Swapping side chains in a minibinder against a GNAT acetyltransferase

Our target is a GNAT family acetyltransferase from Umboniibacter, or possibly one domain of it. The site is a strand near its C-terminus, together with the helix just before it.

The target sequence is MSEAVTVYYLAIESADFVAVSSQPEGCEIKQSTQSVGALNAFFYRWVGADWGWTDKLELTSEQWQTHAEGCELWIIYDRGTPAGYFELATEKGVTDLQYFGLAPHAVGRGLGKFALEFAIAQGLLRSPKLTVNTCTWDHPAALPNYLARGFKPLYQEVEQRE

We start from this 81-residue minibinder: MKRERIIIPFPENEDMAKTIARSLIVYLGEDSDVSLEYIINRTLAVLEMSKEELREILEELIESNDPNAELFQKIIDKIDQ

Backbone model:
Amino acid sequence: MSEAVTVYYLAIESADFVAVSSQPEGCEIKQSTQSVGALNAFFYRWVGADWGWTDKLELTSEQWQTHAEGCELWIIYDRGTPAGYFELATEKGVTDLQYFGLAPHAVGRGLGKFALEFAIAQGLLRSPKLTVNTCTWDHPAALPNYLARGFKPLYQEVEQRE
Amino acid sequence: MKRERIIIPFPENEDMAKTIARSLIVYLGEDSDVSLEYIINRTLAVLEMSKEELREILEELIESNDPNAELFQKIIDKIDQ
């Protein structure tokens, strides 16, 4: 049975960026500097499991490697344990926050605000504009979290998903 | 698999504006250190709208029995000051 899902497309520029978080104790965020598609695939499945992230579940190992080579993978750590991730991809002078999310064990621990602010700062170092999208199947805090950091709405898409 | 998509630009999308305003206001309102004035100014900046337009949105939300009606009324009262 197909369901309508709304996808919100947002963008942020430096002038609108609101950074208010202090780095949580034990929180480290590090770029994975070698492109390893299996690692991107792991985080995608782990973080997206509860939120309907399905578009890339059937990618081959080769396709995941191509994906990894086209973006930056950043890993969020909580006291030494991976707690989430985000990906940045720059194309034609615009950077997209392709994925951002916390692993199930880390949700609700205060990491999300800081990690998002960190991701936005990194994205805005790559280009004047950073984009993100989020849908009605994502965590209900995702949309307001982006908005609170200065993302502004551009448009929405309504699509049928199975 | 091809997906059917309908694209609705923000400036022409009253439903998106209401969703955005509600989402942001509720989120910010959960933090007791955040003032009503900050919530208003932040919401107006994100939506690029007037206080009157925000007021109308909040009135609609209250009329639809939103669980956060008390917060929305406090914001309307602050706008009217």
């Amino acid at each position: 049975m197909s369901e309508a899902v709304t996808v919100y497309y947002l963008a942020i520029e430096s002038a609108d960026f609101v950074a208010v978080s202090s780095q949580p104790e034990g929180c480290e965020i590090k770029q994975s500097t070698q492109s390893v598609g299996a690692l991107n695939a792991f985080f995608y499945r782990w973080v997206g499991a509860d939120w309907g992230w399905t578009d890339k579940l059937e990618l081959t190992s080769e396709q995941w490697q191509t994906h990894a080579e086209g973006c930056e993978l950043w890993i969020i750590y909580d006291r030494g344990t991976p707690a989430g991730y985000f990906e940045l991809a720059t194309e034609k002078g615009v950077t997209d926050l392709q994925y951002f999310g916390l692993a199930p064990h880390a949700v609700g621990r205060g990491l999300g605000k800081f990690a998002l602010e960190f991701a936005i700062a990194q994205g805005l170092l790559r280009s004047p504009k950073l984009t993100v999208n989020t849908c009605t199947w994502d965590h209900p805090a995702a949309l307001p979290n982006y908005l609170a950091r200065g993302f502004k709405p551009l448009y929405q898409e309504v699509e049928q998903r199975e | 698999m091809k997906r059917e998509r309908i694209i609705i630009p923000f400036p022409e999308n009253e439903d998106m504006a209401k969703t955005i305003a509600r989402s942001l206001i509720v989120y910010l309102g959960e933090d007791s250190d955040v003032s009503l004035e900050y919530i208003i100014n932040r919401t107006l900046a994100v939506l690029e709208m007037s206080k009157e337009e925000l007021r109308e949105i909040l009135e609609e939300l209250i009329e639809s029995n939103d669980p956060n009606a008390e917060l929305f009324q406090k914001i309307i009262d602050k706008i009217d000051q």

The binder's first strand pairs with the target's strand, Lys152 to Arg161, while its first helix lies against the target's helix, Leu143 to Arg149. All structures and effects on binding here are a prediction model's presumably reasonable guesses, and none is measured. Each design makes swaps in the binder and is compared with the template, the best design up to that point.

We begin with P9D+M16L, which is predicted to be very harmful. In the template, Pro9 only grazes target Leu154 and Tyr155, whereas Met16 nestles among target Tyr8, Pro153, Tyr155 and Gln156. The new design has no reliable placement on the target. A branched leucine may fit that hollow less well than a flexible methionine, but this pair cannot separate the swaps.

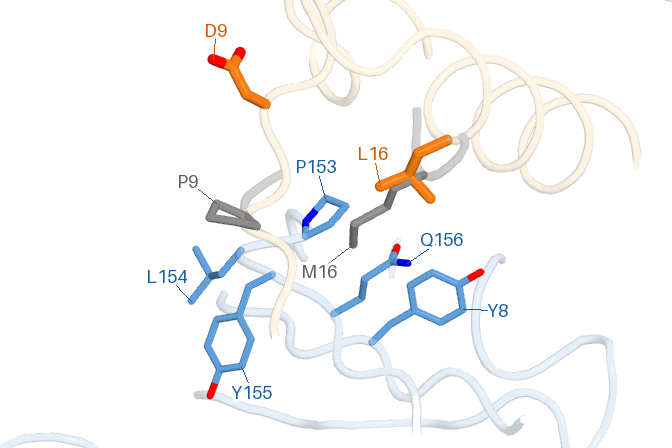
M16L and P9D near target Tyr8 and Pro153 to Gln156, with old side chains gray, new ones orange and target residues blue. Here and below, any dashes link polar atoms that lie close in one sampled model; the text follows the consensus of the predictions, so the two can differ.

With E4S+N13E, predicted binding is sharply reduced. Glu4 only skims the end of the target's strand, while Asn13 hydrogen bonds to target Gln156. Glutamate cannot donate a hydrogen bond as asparagine can, but with no trustworthy model of the new complex, the cause stays open.

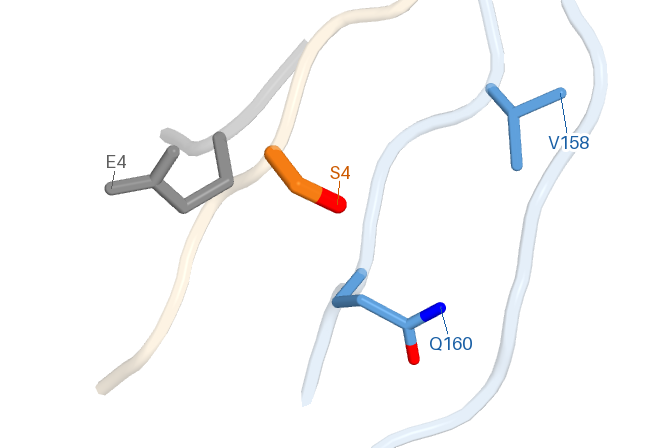
E4S beside target Val158 and Gln160.

I6G+I8V is a poorer predicted binder. Both isoleucines make backbone hydrogen bonds, to target Val158 and Gln156 respectively, and the variant does not dock convincingly. Valine generally suits a strand, whereas glycine's flexibility may loosen the pairing.

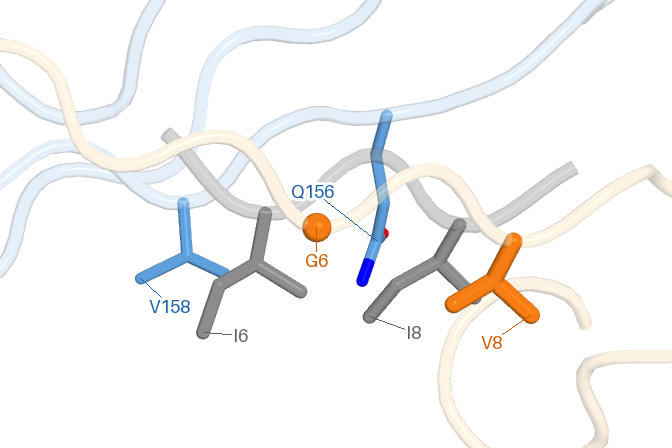
I8V and I6G opposite target Gln156 and Val158.

I20L+S23I is expected to enhance affinity. Ile20 rests on target Leu147, and Leu20 also reaches Tyr8, Leu143 and Pro153. Where Ser23 hardly meets the target, Ile23 covers its Pro144. In the binder's second helix, Val46 and Leu47 now meet target Leu147 and Pro153. Fuller burial of this hydrophobic patch probably explains the gain, and the pair goes into the template.

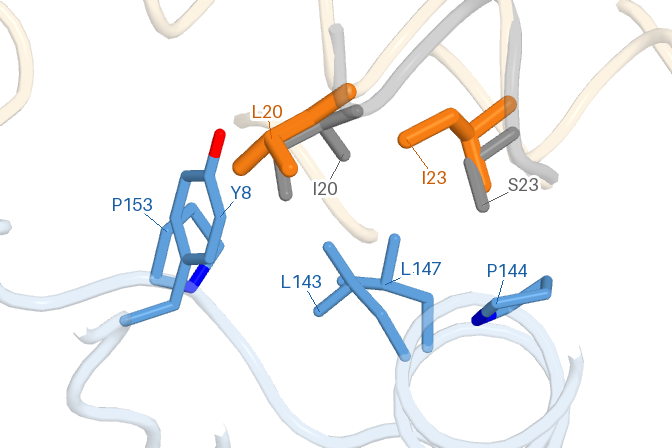
I20L and S23I against target Tyr8, Leu143, Pro144, Leu147 and Pro153.

Under E4R+A45E, the modelled interface deteriorates. In this template Glu4 makes a backbone hydrogen bond with target Gln160, which Arg4 only brushes. Ala45 lightly touches target Lys152, but Glu45 ends up near target Asp16, like charge against like. Either change could be costly.

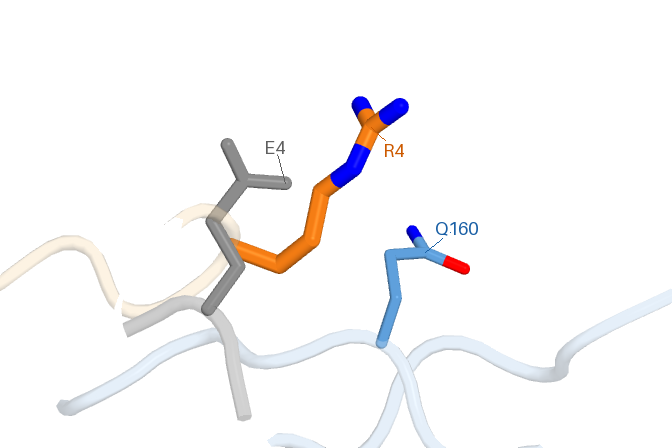
E4R next to target Gln160.

I8T+F10L is predicted to be harmful. Ile8 and Phe10 make backbone hydrogen bonds to target Gln156 and Leu154, and the phenyl ring leans on target Pro153. Neither replacement keeps a steady contact. The binder also loses Asn13's bond to target Gln156 and Met16's contact with target Tyr155, suggesting that this whole stretch shifts with the smaller side chains.

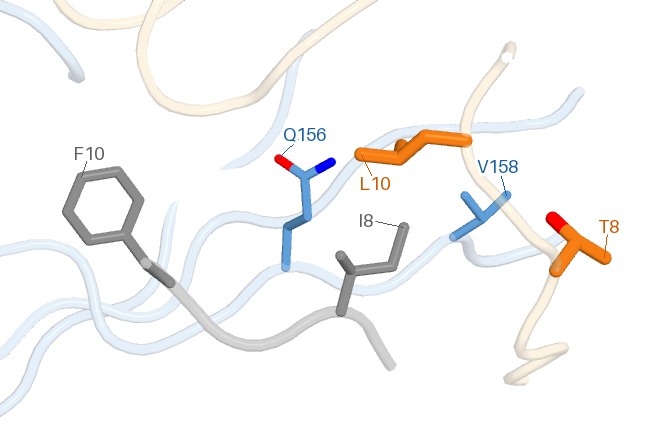
F10L and I8T with target Gln156 and Val158, the old binder laid onto the new pose.

I7E+Y27Q is expected to reduce affinity greatly. Ile7 lies on target Tyr155, and Tyr27 covers target Pro144 and Ala148 while hydrogen bonding to Asn145. No dependable pose emerges. Plausibly, glutamine cannot replace the broad ring, or Glu7 is repelled by target Glu157.

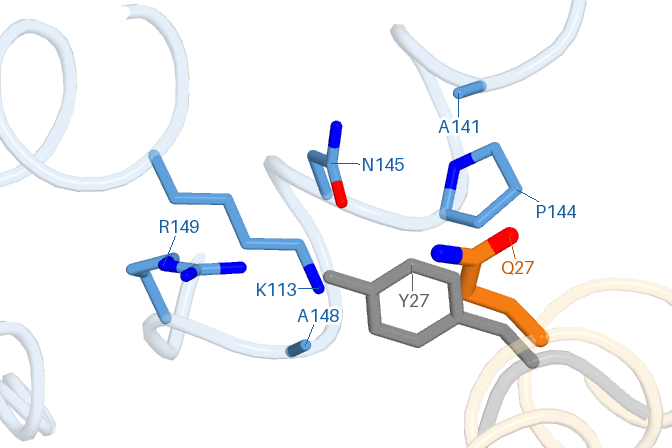
Y27Q among target Lys113, Ala141, Pro144, Asn145, Ala148 and Arg149.

P9N+L24V is a much poorer predicted binder, with no clear position on the target. Pro9 makes only glancing contact, but Leu24 sits against target Leu147 and Ala148. Valine is shorter and less comfortable in a helix, so it may leave that surface uncovered.

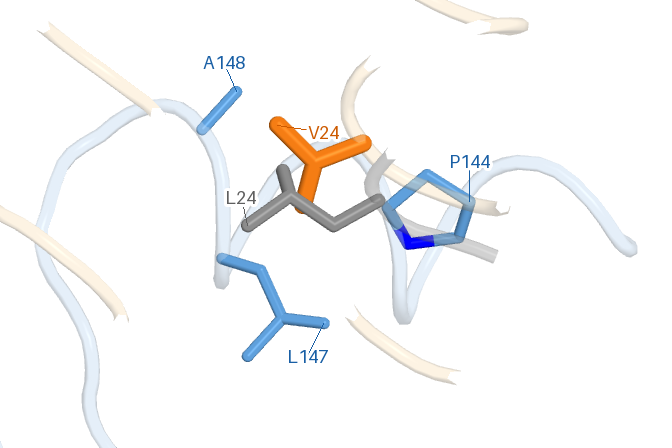
L24V facing target Pro144, Leu147 and Ala148.

For I6P+L24E, predicted binding is greatly reduced, and the placement is again uncertain. Proline lacks the amide hydrogen used in strand pairing, which could disrupt Ile6's link to target Val158. Glutamate, meanwhile, would put a charge on the nonpolar surface under Leu24.

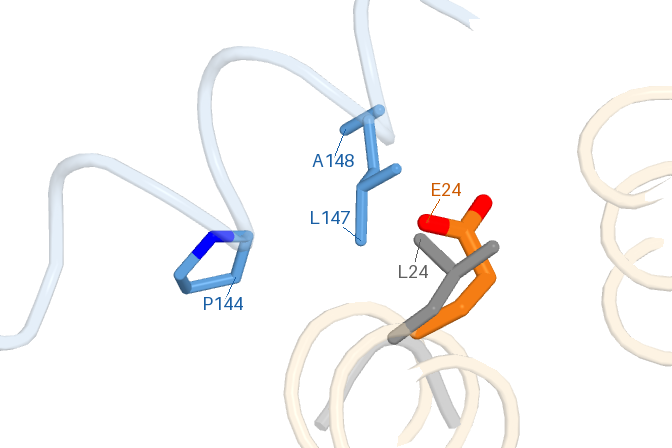
L24E by target Pro144, Leu147 and Ala148, the variant laid onto the earlier design's pose.

I7L+L24W is predicted to be strongly harmful. Both side chains stay hydrophobic, yet no credible complex forms to preserve the contacts with target Tyr155, Leu147 and Ala148. Tryptophan may be too bulky here. Smaller, charged and larger replacements for Leu24 have all fared badly, though always alongside another swap.

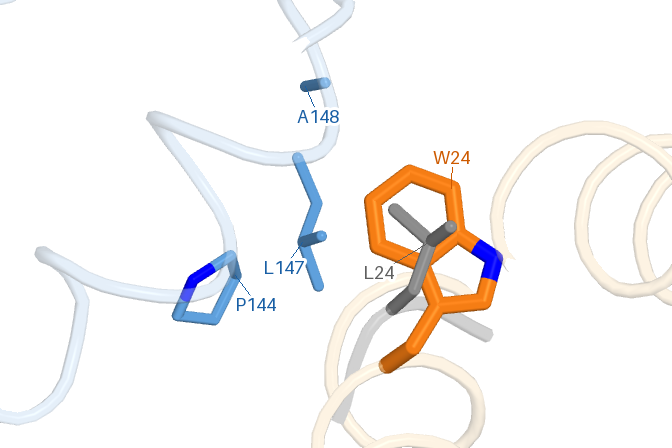
L24W over target Pro144, Leu147 and Ala148.

With I7R+P9D, predicted binding is improved. Arg7 lies on target Tyr155 as isoleucine did, Asp9 stays as peripheral as proline, and Asn13 loses its hydrogen bond to target Gln156. These contacts do not explain the gain, although arginine generally suits an aromatic ring with acidic neighbors. Both swaps join the template, and P9D's presence casts more suspicion on M16L in our first design.

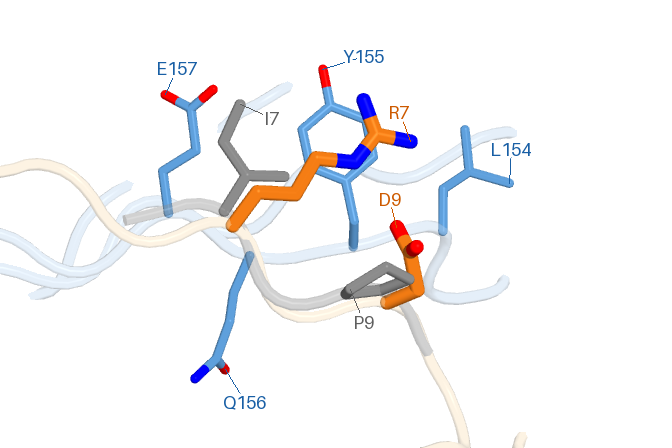
I7R and P9D along target Leu154, Tyr155, Gln156 and Glu157.

I8V+F10Y is a better predicted binder. Val8 keeps the backbone bond to target Gln156 but gives up isoleucine's packing there. Tyr10, like phenylalanine, rests on target Pro153 and pairs with Leu154. No new contact accounts for the result. We carry both forward, and I6G now looks the likelier problem in the earlier I6G+I8V.

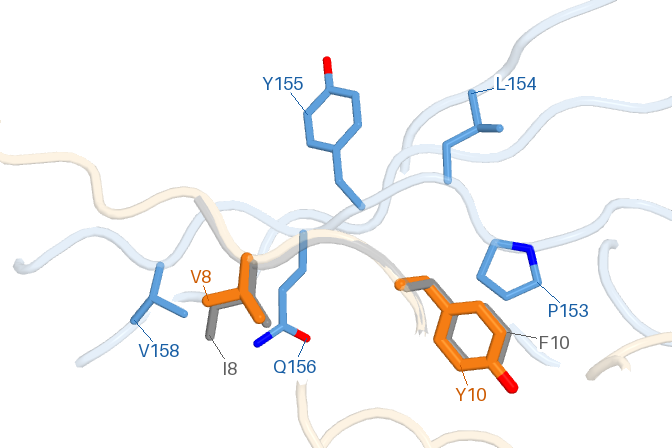
F10Y and I8V beside target Pro153 to Gln156 and Val158.

With M16L+G29A, the modelled interface deteriorates badly. Met16 touches target Tyr155 and Gln156, while Leu16 trades Tyr155 for target Tyr8. Position 29 has no lasting target contact either way. That points toward the leucine, although an effect of alanine on the binder's fold remains possible.

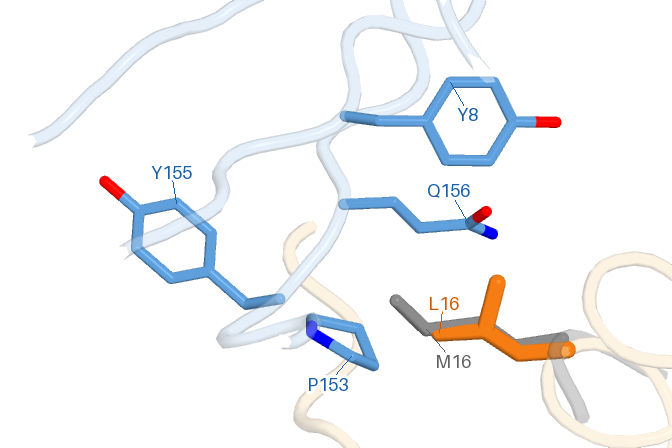
M16L among target Tyr8, Pro153, Tyr155 and Gln156.

I6G+Y10L is expected to reduce affinity substantially. Leu10 keeps tyrosine's contacts with target Pro153 and Leu154, but Gly6 loses the backbone bond to target Val158. Binder Arg5 also loses its salt bridge with target Glu157, and Arg3 moves away from target Arg161. The strand seems to fray, though the missing ring may matter too.

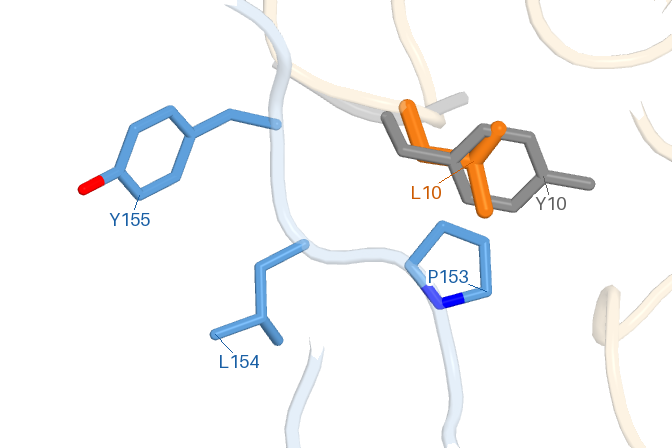
Y10L beside target Pro153, Leu154 and Tyr155.

R3Y+R7L is a far poorer predicted binder. Arg3 forms a salt bridge with target Glu159, despite the nearby positive charge of target Arg161, and Tyr3 finds no stable partner. Leu7 still meets target Tyr155. Removing positive charge from both positions may suit this acidic strand poorly.

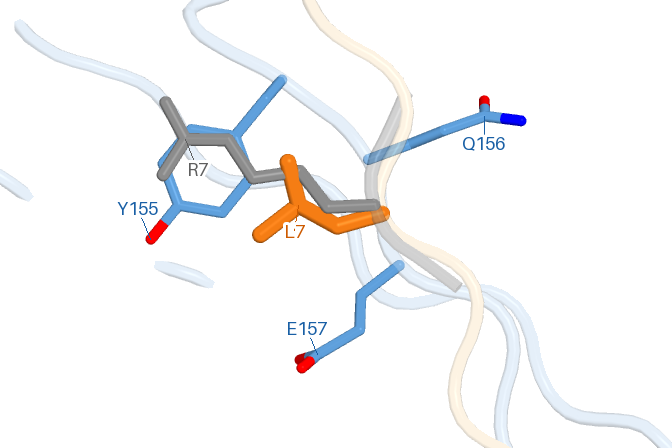
R7L near target Tyr155, Gln156 and Glu157.

I6E+M16L is predicted to be very harmful. Glu6 preserves the backbone bond to target Val158, while Leu16 again exchanges target Tyr155 for Tyr8. Every design containing M16L fares much worse, whatever its partner swap, which suggests that methionine's reach matters.

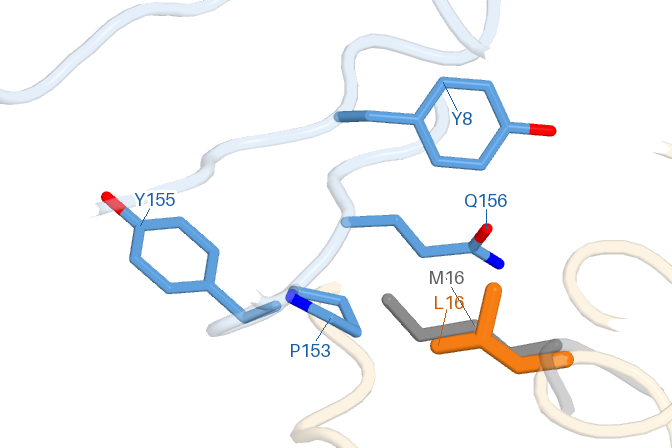
M16L with target Tyr8, Pro153, Tyr155 and Gln156.

With E4V+R5Q, predicted binding is essentially unchanged. Position 4 stays on the fringe, but Gln5 gives up arginine's salt bridges with target Glu157 and Glu159. Binder Arg3 also leaves the vicinity of target Arg161. Those bridges may be worth little, or the other changes may offset their loss. We keep the template.

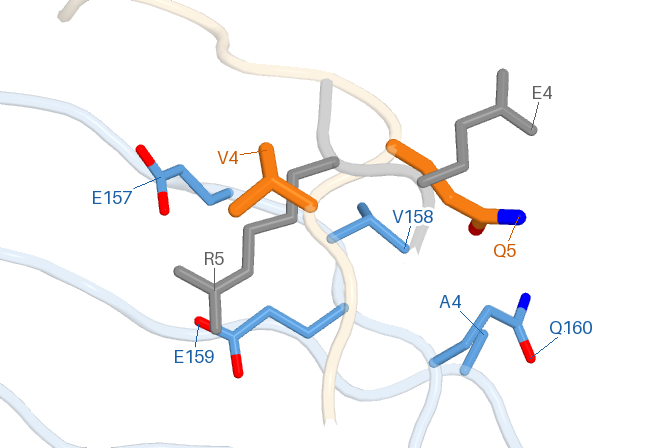
R5Q and E4V near target Ala4 and Glu157 to Gln160.

For I6E+R7I, predicted binding is reduced. Glu6 retains the backbone pairing with target Val158, and Ile7 touches target Glu157 as well as Tyr155, so lost contacts are not the explanation. Adding a negative charge and removing a positive one may be unfavorable beside the target's glutamates.

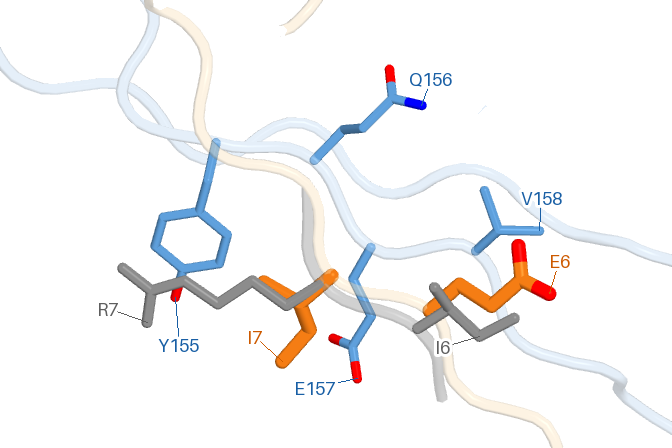
R7I and I6E along target Tyr155, Gln156, Glu157 and Val158.

The best design overall carries I7R+I8V+P9D+F10Y+I20L+S23I. It is a far better predicted binder than the starting design, and its interface is modelled with confidence.

Its sequence is MKRERIRVDYPENEDMAKTLARILIVYLGEDSDVSLEYIINRTLAVLEMSKEELREILEELIESNDPNAELFQKIIDKIDQ

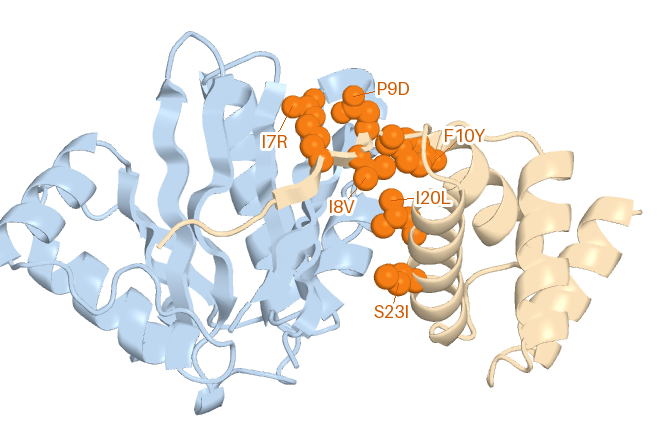
The final complex, with the target pale blue, the binder pale orange and side chains that differ from the start as orange spheres.

So what does this target want? Since the swaps come in pairs, preferences at single positions are inferences. The predictions favor a binder strand whose positions 6, 8 and 10 pair with target Val158, Gln156 and Leu154. That means isoleucine at 6, valine or isoleucine at 8 and an aromatic ring at 10, over target Pro153. They favor arginine at 7, on target Tyr155, and at 3, by target Glu159, while the arginine at 5 appears more dispensable.

In the binder's first helix, the predictions favor methionine at 16 and well-fitted hydrophobic side chains against the target's helix: leucine at 20 and 24, isoleucine at 23, and tyrosine at 27, which also hydrogen bonds to target Asn145. Binder Val46 and Leu47 extend that surface, flanked by Arg42 bonding to the backbone of target Asp16 and Glu48 pairing with target Lys152. The predictions argue against glycine or proline at 6, glutamate at 6 or 7, leucine at 10 or 16, and changing the size or charge of Leu24.